Our target is a DapH/DapD/GlmU-related protein from Bacteroidaceae. The site is a face of strands and loops, with a short helical stretch at one side, and against it sits an 88-residue helical minibinder.

Target sequence: MIWHKRSSSAYIKYLRKKGIHIGEHCIIRAPRTARIDVSRPSLVTIGNNVDMNMNFQILTHDWASLVFRTKYNDFVNSSGHVTIGNNIYFGTNVVVLKGVTIGDNCVIGACSLVTKNIPANSVAAGVPCRGDMLNR

Starting binder: SKEKWLEIISQFLKIKAKEHGMSDEALKKYEKEIRKAVEKSKDKEDLIKRLMFLWAKMQENAKNDEEEEDAFIFLMAVVELALYFENN

Here is the predicted structure of the unmutated complex.
């Protein structure tokens, strides 16, 4: 039973009710496939005009194994915030990790794993996701 | 090496499976698909991309809550591998 995922508007309303900030003119195109972590909703901010395609994931929980946490402790102790700016297109199967800030006016390519901040005005993709700023 | 990559992702998944209650049957299914992905991969980034595609496929084909959680458990292991590769 995933009633709040029956439509983009229903899911966005649910996320806002849980305390996640989501701006105007956003769409979550296949909400049944999406996972936006609501366990700590103050950790997630999504701006205006954000297009989130199929299978969009935001992971704000600590998921590292004990061995990994011991070796790479600074990742698990960093800010858990996910801050997504304005005017962003996410392709299908994008995963955004805790501690990531994505600036305004970005395109994030399909099947990208976003482990680090993406500056504003970027076209970024890959695993890990890497940006190329609009500097031509 | 591919043998080392397979060892690492399999260990991450086994740990996650125990922590989150993935059945032995589901674990075997994922391990079989992981082996195929490792054998086909060209490098570390290609492996992560193939594992991300596998996750997306499993998530799309999940028929119940248990299978949806299994797919998420697998995603957690894939992310851990990706971060391991970034730091090693």
């Amino acid at each position: 039973m995933i009633w709040h995922k029956r439509s983009s508007s229903a899911y966005i309303k649910y996320l806002r009710k849980k305390g996640i900030h989501i701006g105007e003119h956003c769409i979550i195109r296949a909400p049944r496939t999406a996972r936006i972590d609501v366990s700590r909703p103050s950790l997630v901010t999504i701006g205006n005009n954000v297009d989130m395609n199929m299978n969009f994931q935001i992971l704000t929980h600590d998921w590292a194994s004990l061995v990994f946490r011991t070796k790479y402790n600074d990742f698990v102790n960093s800010s858990g915030h996910v801050t997504i700016g304005n005017n962003i297109y996410f392709g299908t199967n994008v995963v955004v990790l805790k501690g990531v800030t994505i600036g305004d006016n970005c395109v994030i390519g399909a099947c990208s794993l976003v482990t680090k901040n993406i500056p504003a005005n970027s076209v970024a993709a890959g695993v890990p996701c890497r940006g190329d700023m609009l500097n031509r | 090496s591919k043998e080392k990559w397979l060892e690492i992702i399999s260990q991450f998944l086994k740990i996650k499976a125990k922590e989150h209650g993935m059945s032995d049957e589901a674990l075997k299914k994922y391990e079989k698909e992981i082996r195929k992905a490792v054998e086909k991969s060209k490098d570390k980034e290609d492996l992560i991309k193939r594992l991300m595609f596998l996750w997306a496929k499993m998530q799309e084909n999940a028929k119940n809550d248990e299978e949806e959680e299994d797919a998420f458990i697998f995603l957690m292991a894939v992310v851990e591998l990706a971060l391991y590769f970034e730091n090693n």

The target's strands present the hydrophobic L59, V95, L97 and L113, with W63, C111 and V127 in neighbouring loops. Its polar groups include R35, N55, Q57, N93, T115 and R130. The binder meets these mostly through helices 3 and 4.

Every structure and outcome here comes from computation, with nothing measured in an assay. We compare each mutant with the parent sequence, meaning the best design so far.

## Mutant 1

We begin with E69→Y, F72→H, E86→L and N87→F, which together are predicted to hurt binding badly. The binder gives up a salt bridge from E69 to target R35 and a hydrogen bond from E86 to target T115. Its H72 hydrogen-bonds to R35 but leaves target L59, while its F87 finds target Y72. The new contacts apparently don't repay the losses, and we keep the parent.

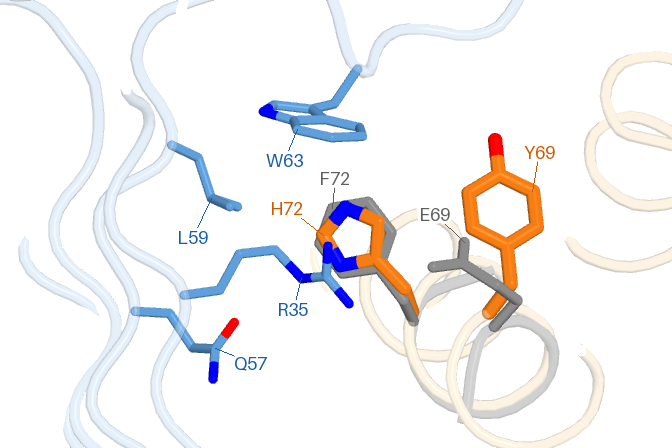
Binder F72→H and E69→Y near target R35, L59 and W63, with old side chains gray, new ones orange and target residues blue. In every panel, a dashed line is a polar contact in that particular model; the description keeps to bonds found in a majority of the models.

## Mutant 2

The variant with F12→L, K16→R, Y30→F and E80→A should bind about as well as the parent, by prediction. Binder L12 reaches target V67, R16 keeps the hydrogen bond to target W63's backbone, and F30 stays off the interface. Alanine at 80 loses the glutamate's hydrogen bonds to target S65, so these look dispensable, or else compensated. The parent stays.

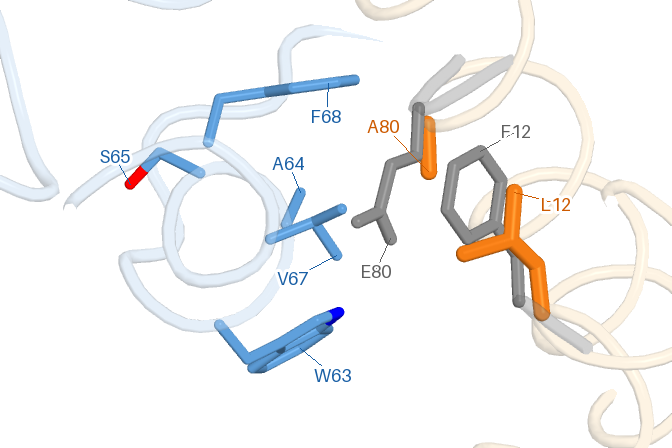
Binder E80→A and F12→L near target W63, S65, V67 and F68.

## Mutant 3

Next come M52→Q, W55→M, A56→E and Y84→F. The computed verdict is a large loss, with no reliable placement of the binder. In the parent, binder M52 and W55 both cover target V95, and A56 lies against target N93. Adding polarity and charge there while removing the big ring plausibly spoils the fit, though we can't single out one replacement.

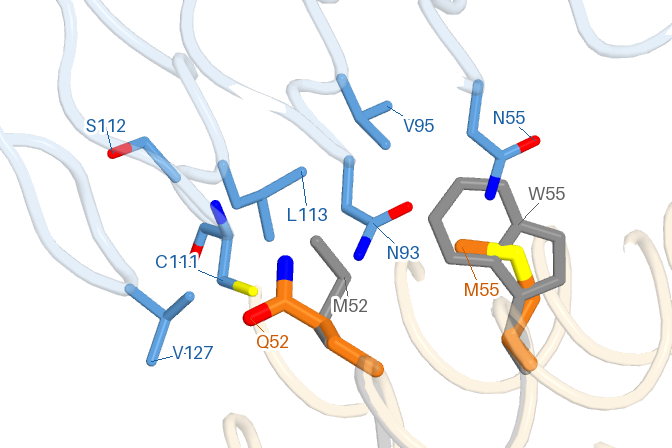
Binder M52→Q and W55→M, laid onto the earlier design's pose, near target N55, N93 and V95.

## Mutant 4

The pair F53→M and W55→L looks, in the model, to hurt binding. Binder W55 spans target N55, Q57, N93 and V95, whereas leucine only grazes Q57. Methionine at 53 leaves target C111, and binder M52 slips off target V95. A flat indole can lie across polar and nonpolar groups alike, and leucine probably lacks the reach. We discard the pair.

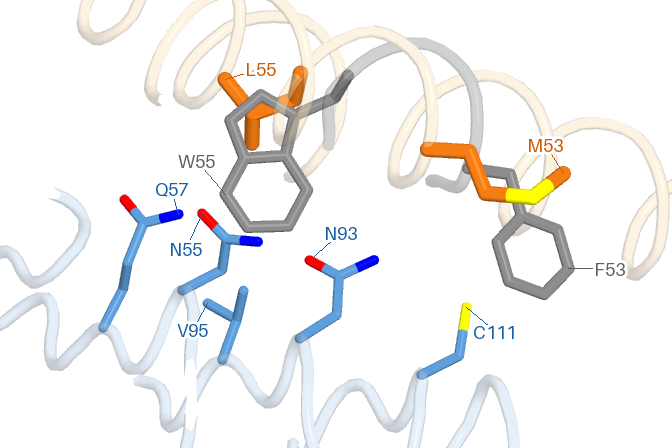
Binder W55→L and F53→M near target N55, Q57, N93, V95 and C111.

## Mutant 5

With K16→E, I48→V, F53→M and F72→M, predicted binding should match the parent's, which we retain. Binder V48 still meets target V127, M72 still lies against target R35, and E16 hydrogen-bonds to target S65's backbone. Binder E69 loses its salt bridge without evident cost. F53→M is tolerated here, which points toward W55→L as the trouble in the previous mutant.

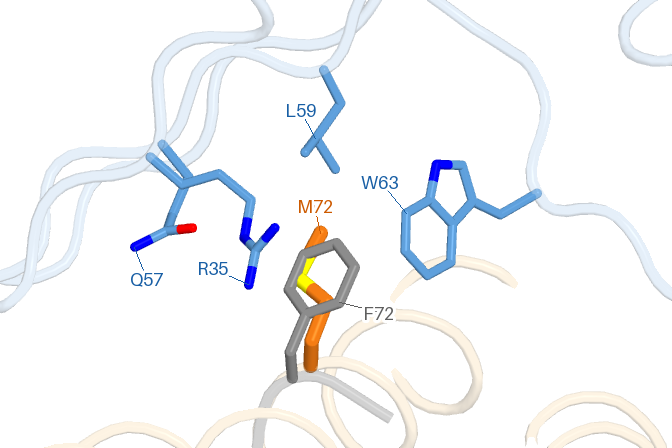
Binder F72→M near target R35, L59 and W63.

## Mutant 6

For F53→L, W55→T, E80→A and N88→H, the modelled verdict is a loss. The binder shifts its pose, its T55 holds no lasting contact, and its H88 drops the hydrogen bond to target Y72. Since E80→A was tolerated earlier, the missing tryptophan is again a leading suspect. We stay with the starting design.

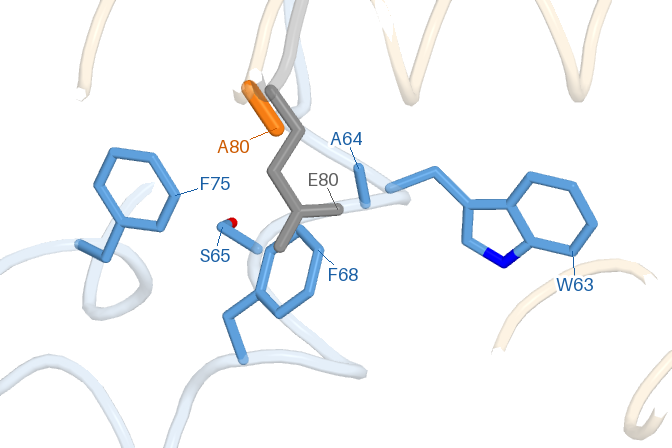
Binder E80→A near target W63, S65, F68 and F75.

## Mutant 7

Now take I48→L, M52→F, M76→L and E80→N, which are predicted to help binding. Where binder M52 touched only target V95, phenylalanine also covers C111, S112, L113 and V127. Binder L76 stays on target W63, while L48 and N80 make only glancing contacts. A ring filling this largely hydrophobic patch is the likeliest explanation, although it isn't tested alone. All four replacements enter the parent sequence.

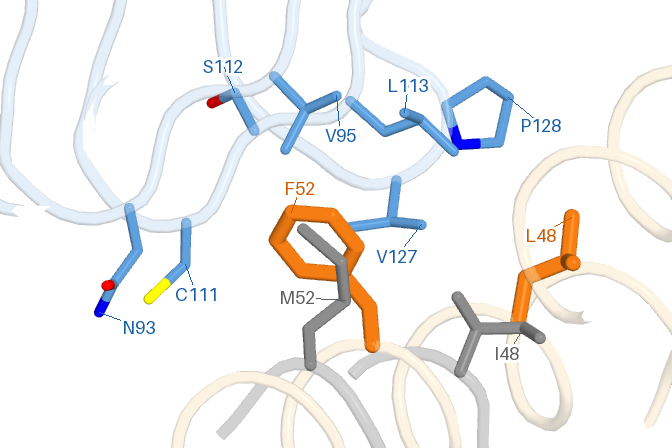
Binder M52→F and I48→L near target V95, C111, L113 and V127.

## Mutant 8

The L48→V, L75→F, L83→V and E86→N variant is expected to bind far less tightly, and the model can't settle on a pose. In the parent, binder L75 rests on target V95, L83 on target L97, and E86 hydrogen-bonds to target T115. Phenylalanine may crowd the first contact while shorter side chains fall short of the others. None is kept.

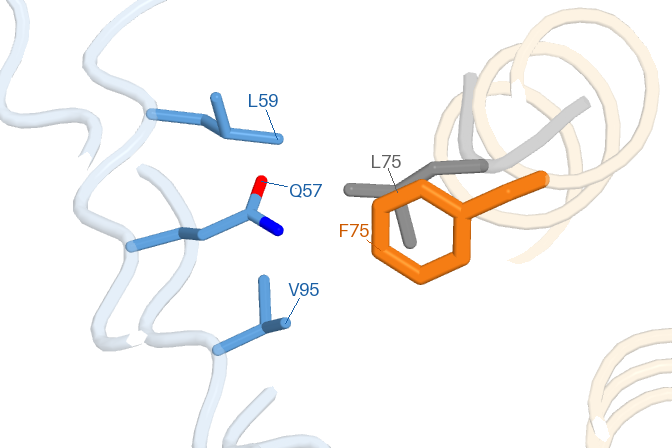
Binder L75→F near target Q57, L59 and V95.

## Mutant 9

Here is a single replacement, Q59→S, and the computed verdict is a gain. The binder's glutamine simply leans against target N55, whereas serine forms a hydrogen bond with it. A short hydroxyl side chain can pair with that amide while giving up little flexibility, which may contribute. With nothing else changed, the credit belongs to this position, and S59 joins the parent.

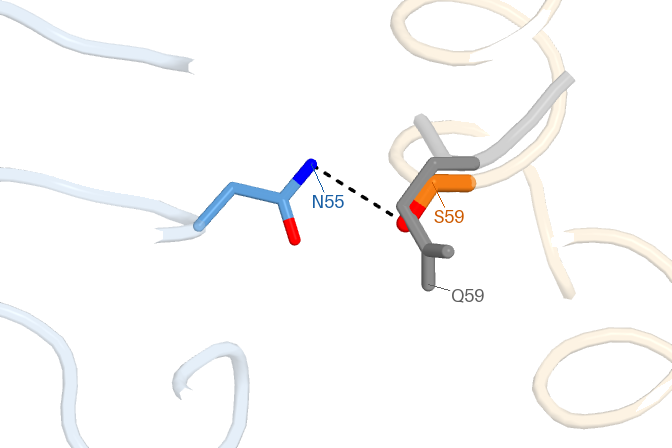
Binder Q59→S beside target N55.

## Mutant 10

At the same position, S59→M seems binding-neutral in the model. Methionine trades the hydrogen bond for packing against target T33 and N55, and binder L75 picks up target Q57. So that hydrogen bond isn't essential, since nonpolar contact appears to serve equally well. We keep serine.

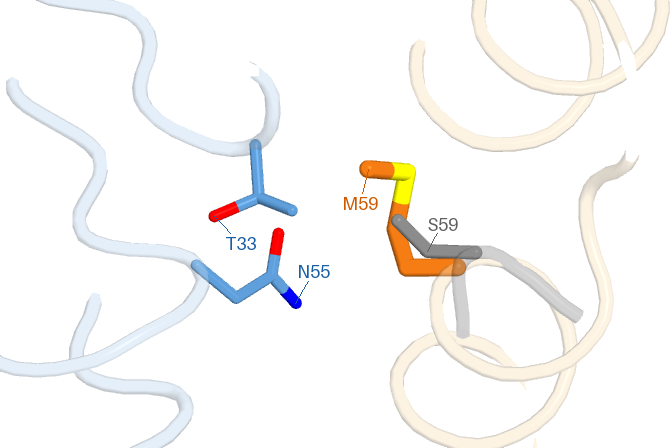
Binder S59→M near target T33 and N55.

## Mutant 11

The N87→E variant is expected to bind as well as the parent. The asparagine, near the binder's C-terminus, has no stable partner, and glutamate only brushes target F75. A charge this peripheral can probably remain in water, changing little. Asparagine stays.

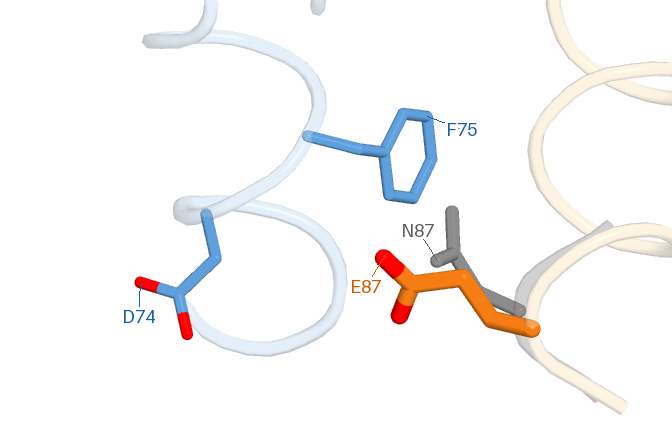
Binder N87→E near target D74 and F75.

## Mutant 12

We turn to L48→D, A56→S, F72→N and L75→Q. The predicted verdict is a heavy loss, with no dependable pose. Binder F72 had covered target R35, L59 and W63, and L75 had covered target V95. All four replacements turn nonpolar side chains polar, and burying such groups without partners is costly, a likely cause here. The parent stands.

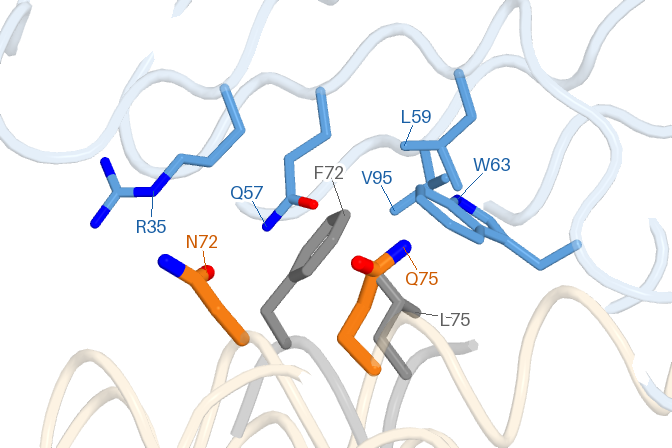
Binder F72→N and L75→Q near target R35, L59, W63 and V95.

## Mutant 13

Together, F72→W and V79→A appear in the model to help binding. Tryptophan keeps the contact with target R35 but leaves L59 and W63, and alanine still reaches target L97. Meanwhile binder L75 and L76 move onto target L59, and L75 also meets target Q57. Enlarging one side chain and trimming another may let helix 4 seat better. We carry both forward, without knowing which matters more.

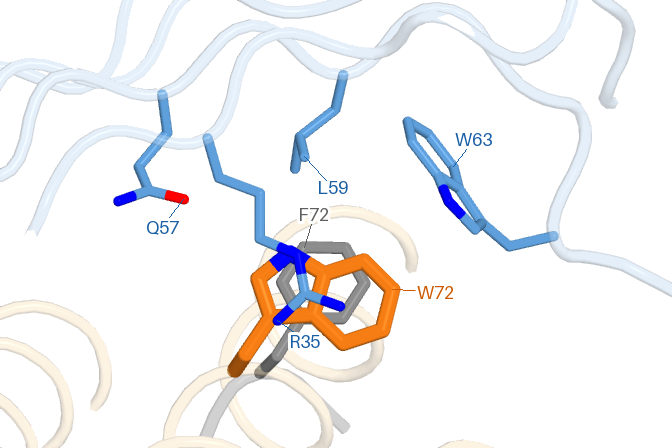
Binder F72→W near target R35, Q57, L59 and W63.

## Mutant 14

With I15→M, L48→W, F53→L and A79→S, predicted binding falls far below the parent's, and no trustworthy pose emerges. Binder L48 had fitted against target L113 and V127, where tryptophan may be too large. The mutant also removes the ring facing target C111 and puts a hydroxyl beside target L97. Any of these could contribute, and we keep none.

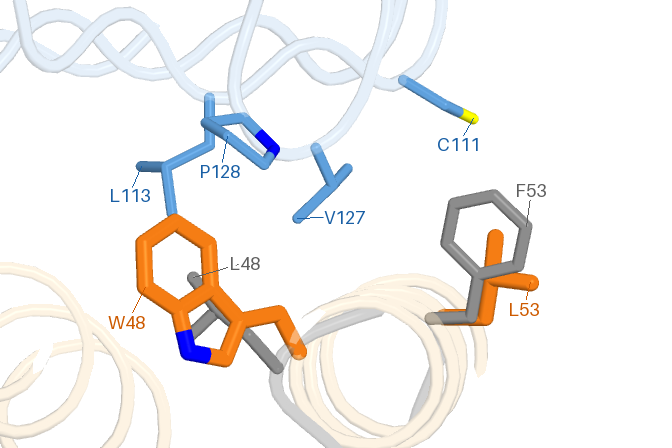
Binder L48→W and F53→L near target C111, L113 and V127.

## Mutant 15

For L76→F and A82→R, the computed verdict is a large loss. Binder F76 keeps target W63 but swaps L59 for D62, and R82 presses against target L97 and T115. Nearby, binder L83 loses L97, and E86 loses its hydrogen bond to T115. The added bulk seems to displace existing contacts along helix 4, so the parent remains.

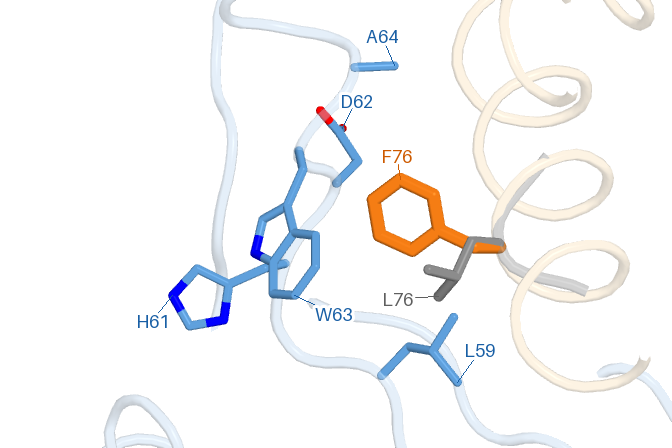
Binder L76→F near target L59, D62 and W63.

## Mutant 16

The replacements K49→W and F53→Y are predicted to weaken binding. Tryptophan touches target V127, as lysine already did, while tyrosine loses the contact with target C111. Its hydroxyl may suit that spot poorly, but a neutral mutant also loosened this contact, so the contacts don't fully explain the drop. We drop both replacements.

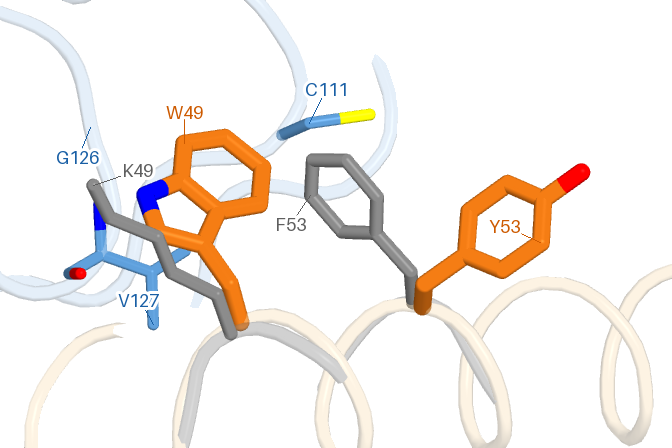
Binder K49→W and F53→Y near target C111 and V127.

## Mutant 17

The N80→S variant should equal the parent in modelled affinity. Asparagine skims target W63 and A64, and serine skims target S65. Neither is closely engaged, which fits the earlier tolerance of alanine here. We leave N80 in place.

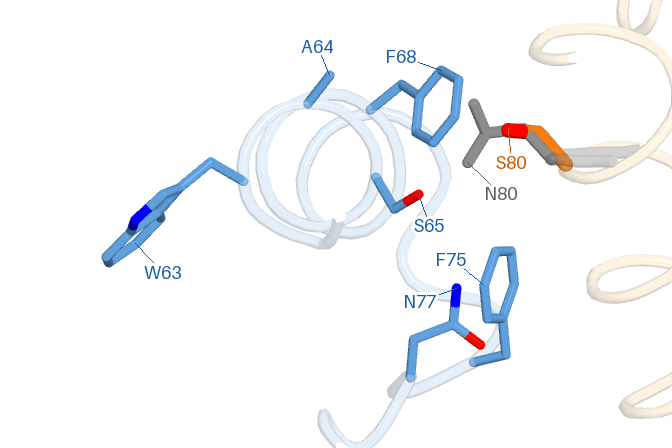
Binder N80→S near target W63, A64 and S65.

## Mutant 18

Consider E7→A, E60→I, E69→M and A82→P, where the predicted verdict is a steep loss. The binder forfeits E60's hydrogen bond to target N93 and E69's salt bridge to target R35. Its A79 and L83 both come off target L97. Proline lacks the backbone NH a helix needs, so it may distort helix 4, though its effect isn't isolated. The parent is unchanged.

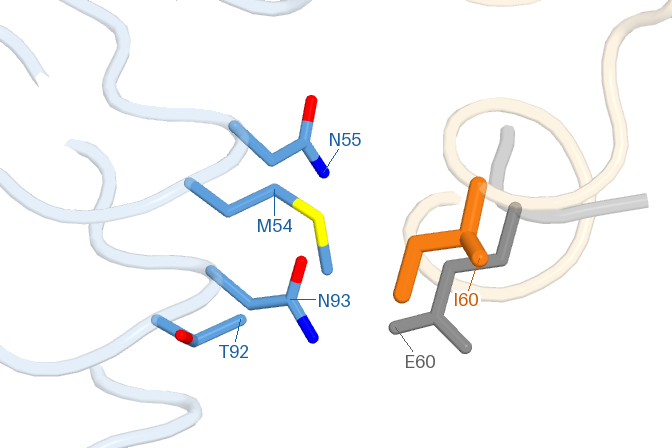
Binder E60→I near target M54, N55 and N93.

## Mutant 19

The combination W72→Y and N80→D looks binding-neutral by prediction. Binder Y72 lies against target R35 and L59, preserving an aromatic face beside the arginine. Binder D80 touches target A64 but sits near the similarly charged target D62. Either both effects are small or they cancel, and we keep the parent.

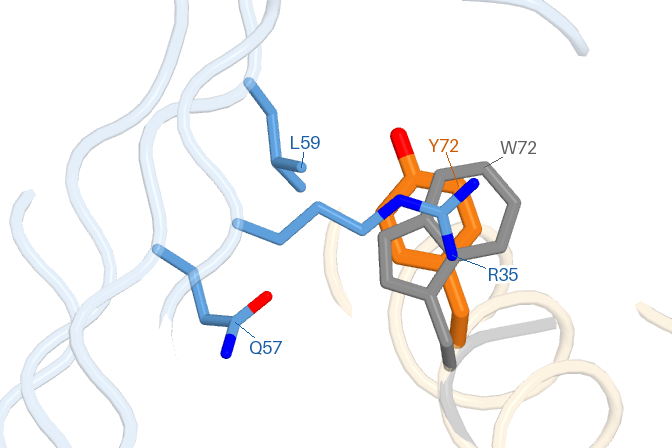
Binder W72→Y near target R35, Q57 and L59.

## The resulting design

The best design overall is mutant 13, which carries I48→L, M52→F, Q59→S, F72→W, M76→L, V79→A and E80→N. It is predicted to bind far better than the start, with a confidently modelled interface.

Final binder: SKEKWLEIISQFLKIKAKEHGMSDEALKKYEKEIRKAVEKSKDKEDLLKRLFFLWAKMSENAKNDEEEEDAWIFLLAVANLALYFENN

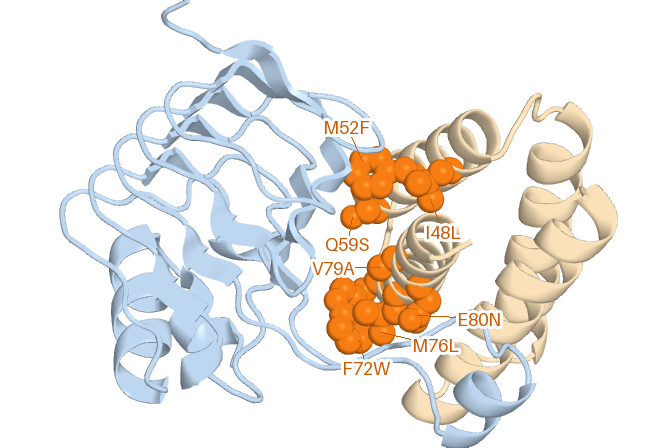
The whole final complex, with the target pale blue, the binder pale orange and side chains that differ from the start as orange spheres.

## What this target wants

On binder helix 3, the predictions favor phenylalanine at 52 over the target's V95, C111, L113 and V127, a medium aliphatic residue at 48, and tryptophan at 55 across the target's N55, Q57 and N93. At binder position 59, serine or methionine does better than glutamine.

On helix 4, they favor a large side chain at 72, such as tryptophan or tyrosine, against target R35. Leucines at 75, 76 and 83, with alanine at 79, cover the target's L59, W63, V95 and L97. Binder E60 and E86 supply hydrogen bonds to target N93 and T115 that look worth keeping, while positions 80 and 87 are permissive.

The predictions disfavor shrinking binder W55, making its hydrophobic contacts polar, adding bulk at 48, 75 or 76, and placing arginine or proline at 82. Those warnings come from combined replacements, so they describe patterns more firmly than they identify individual causes.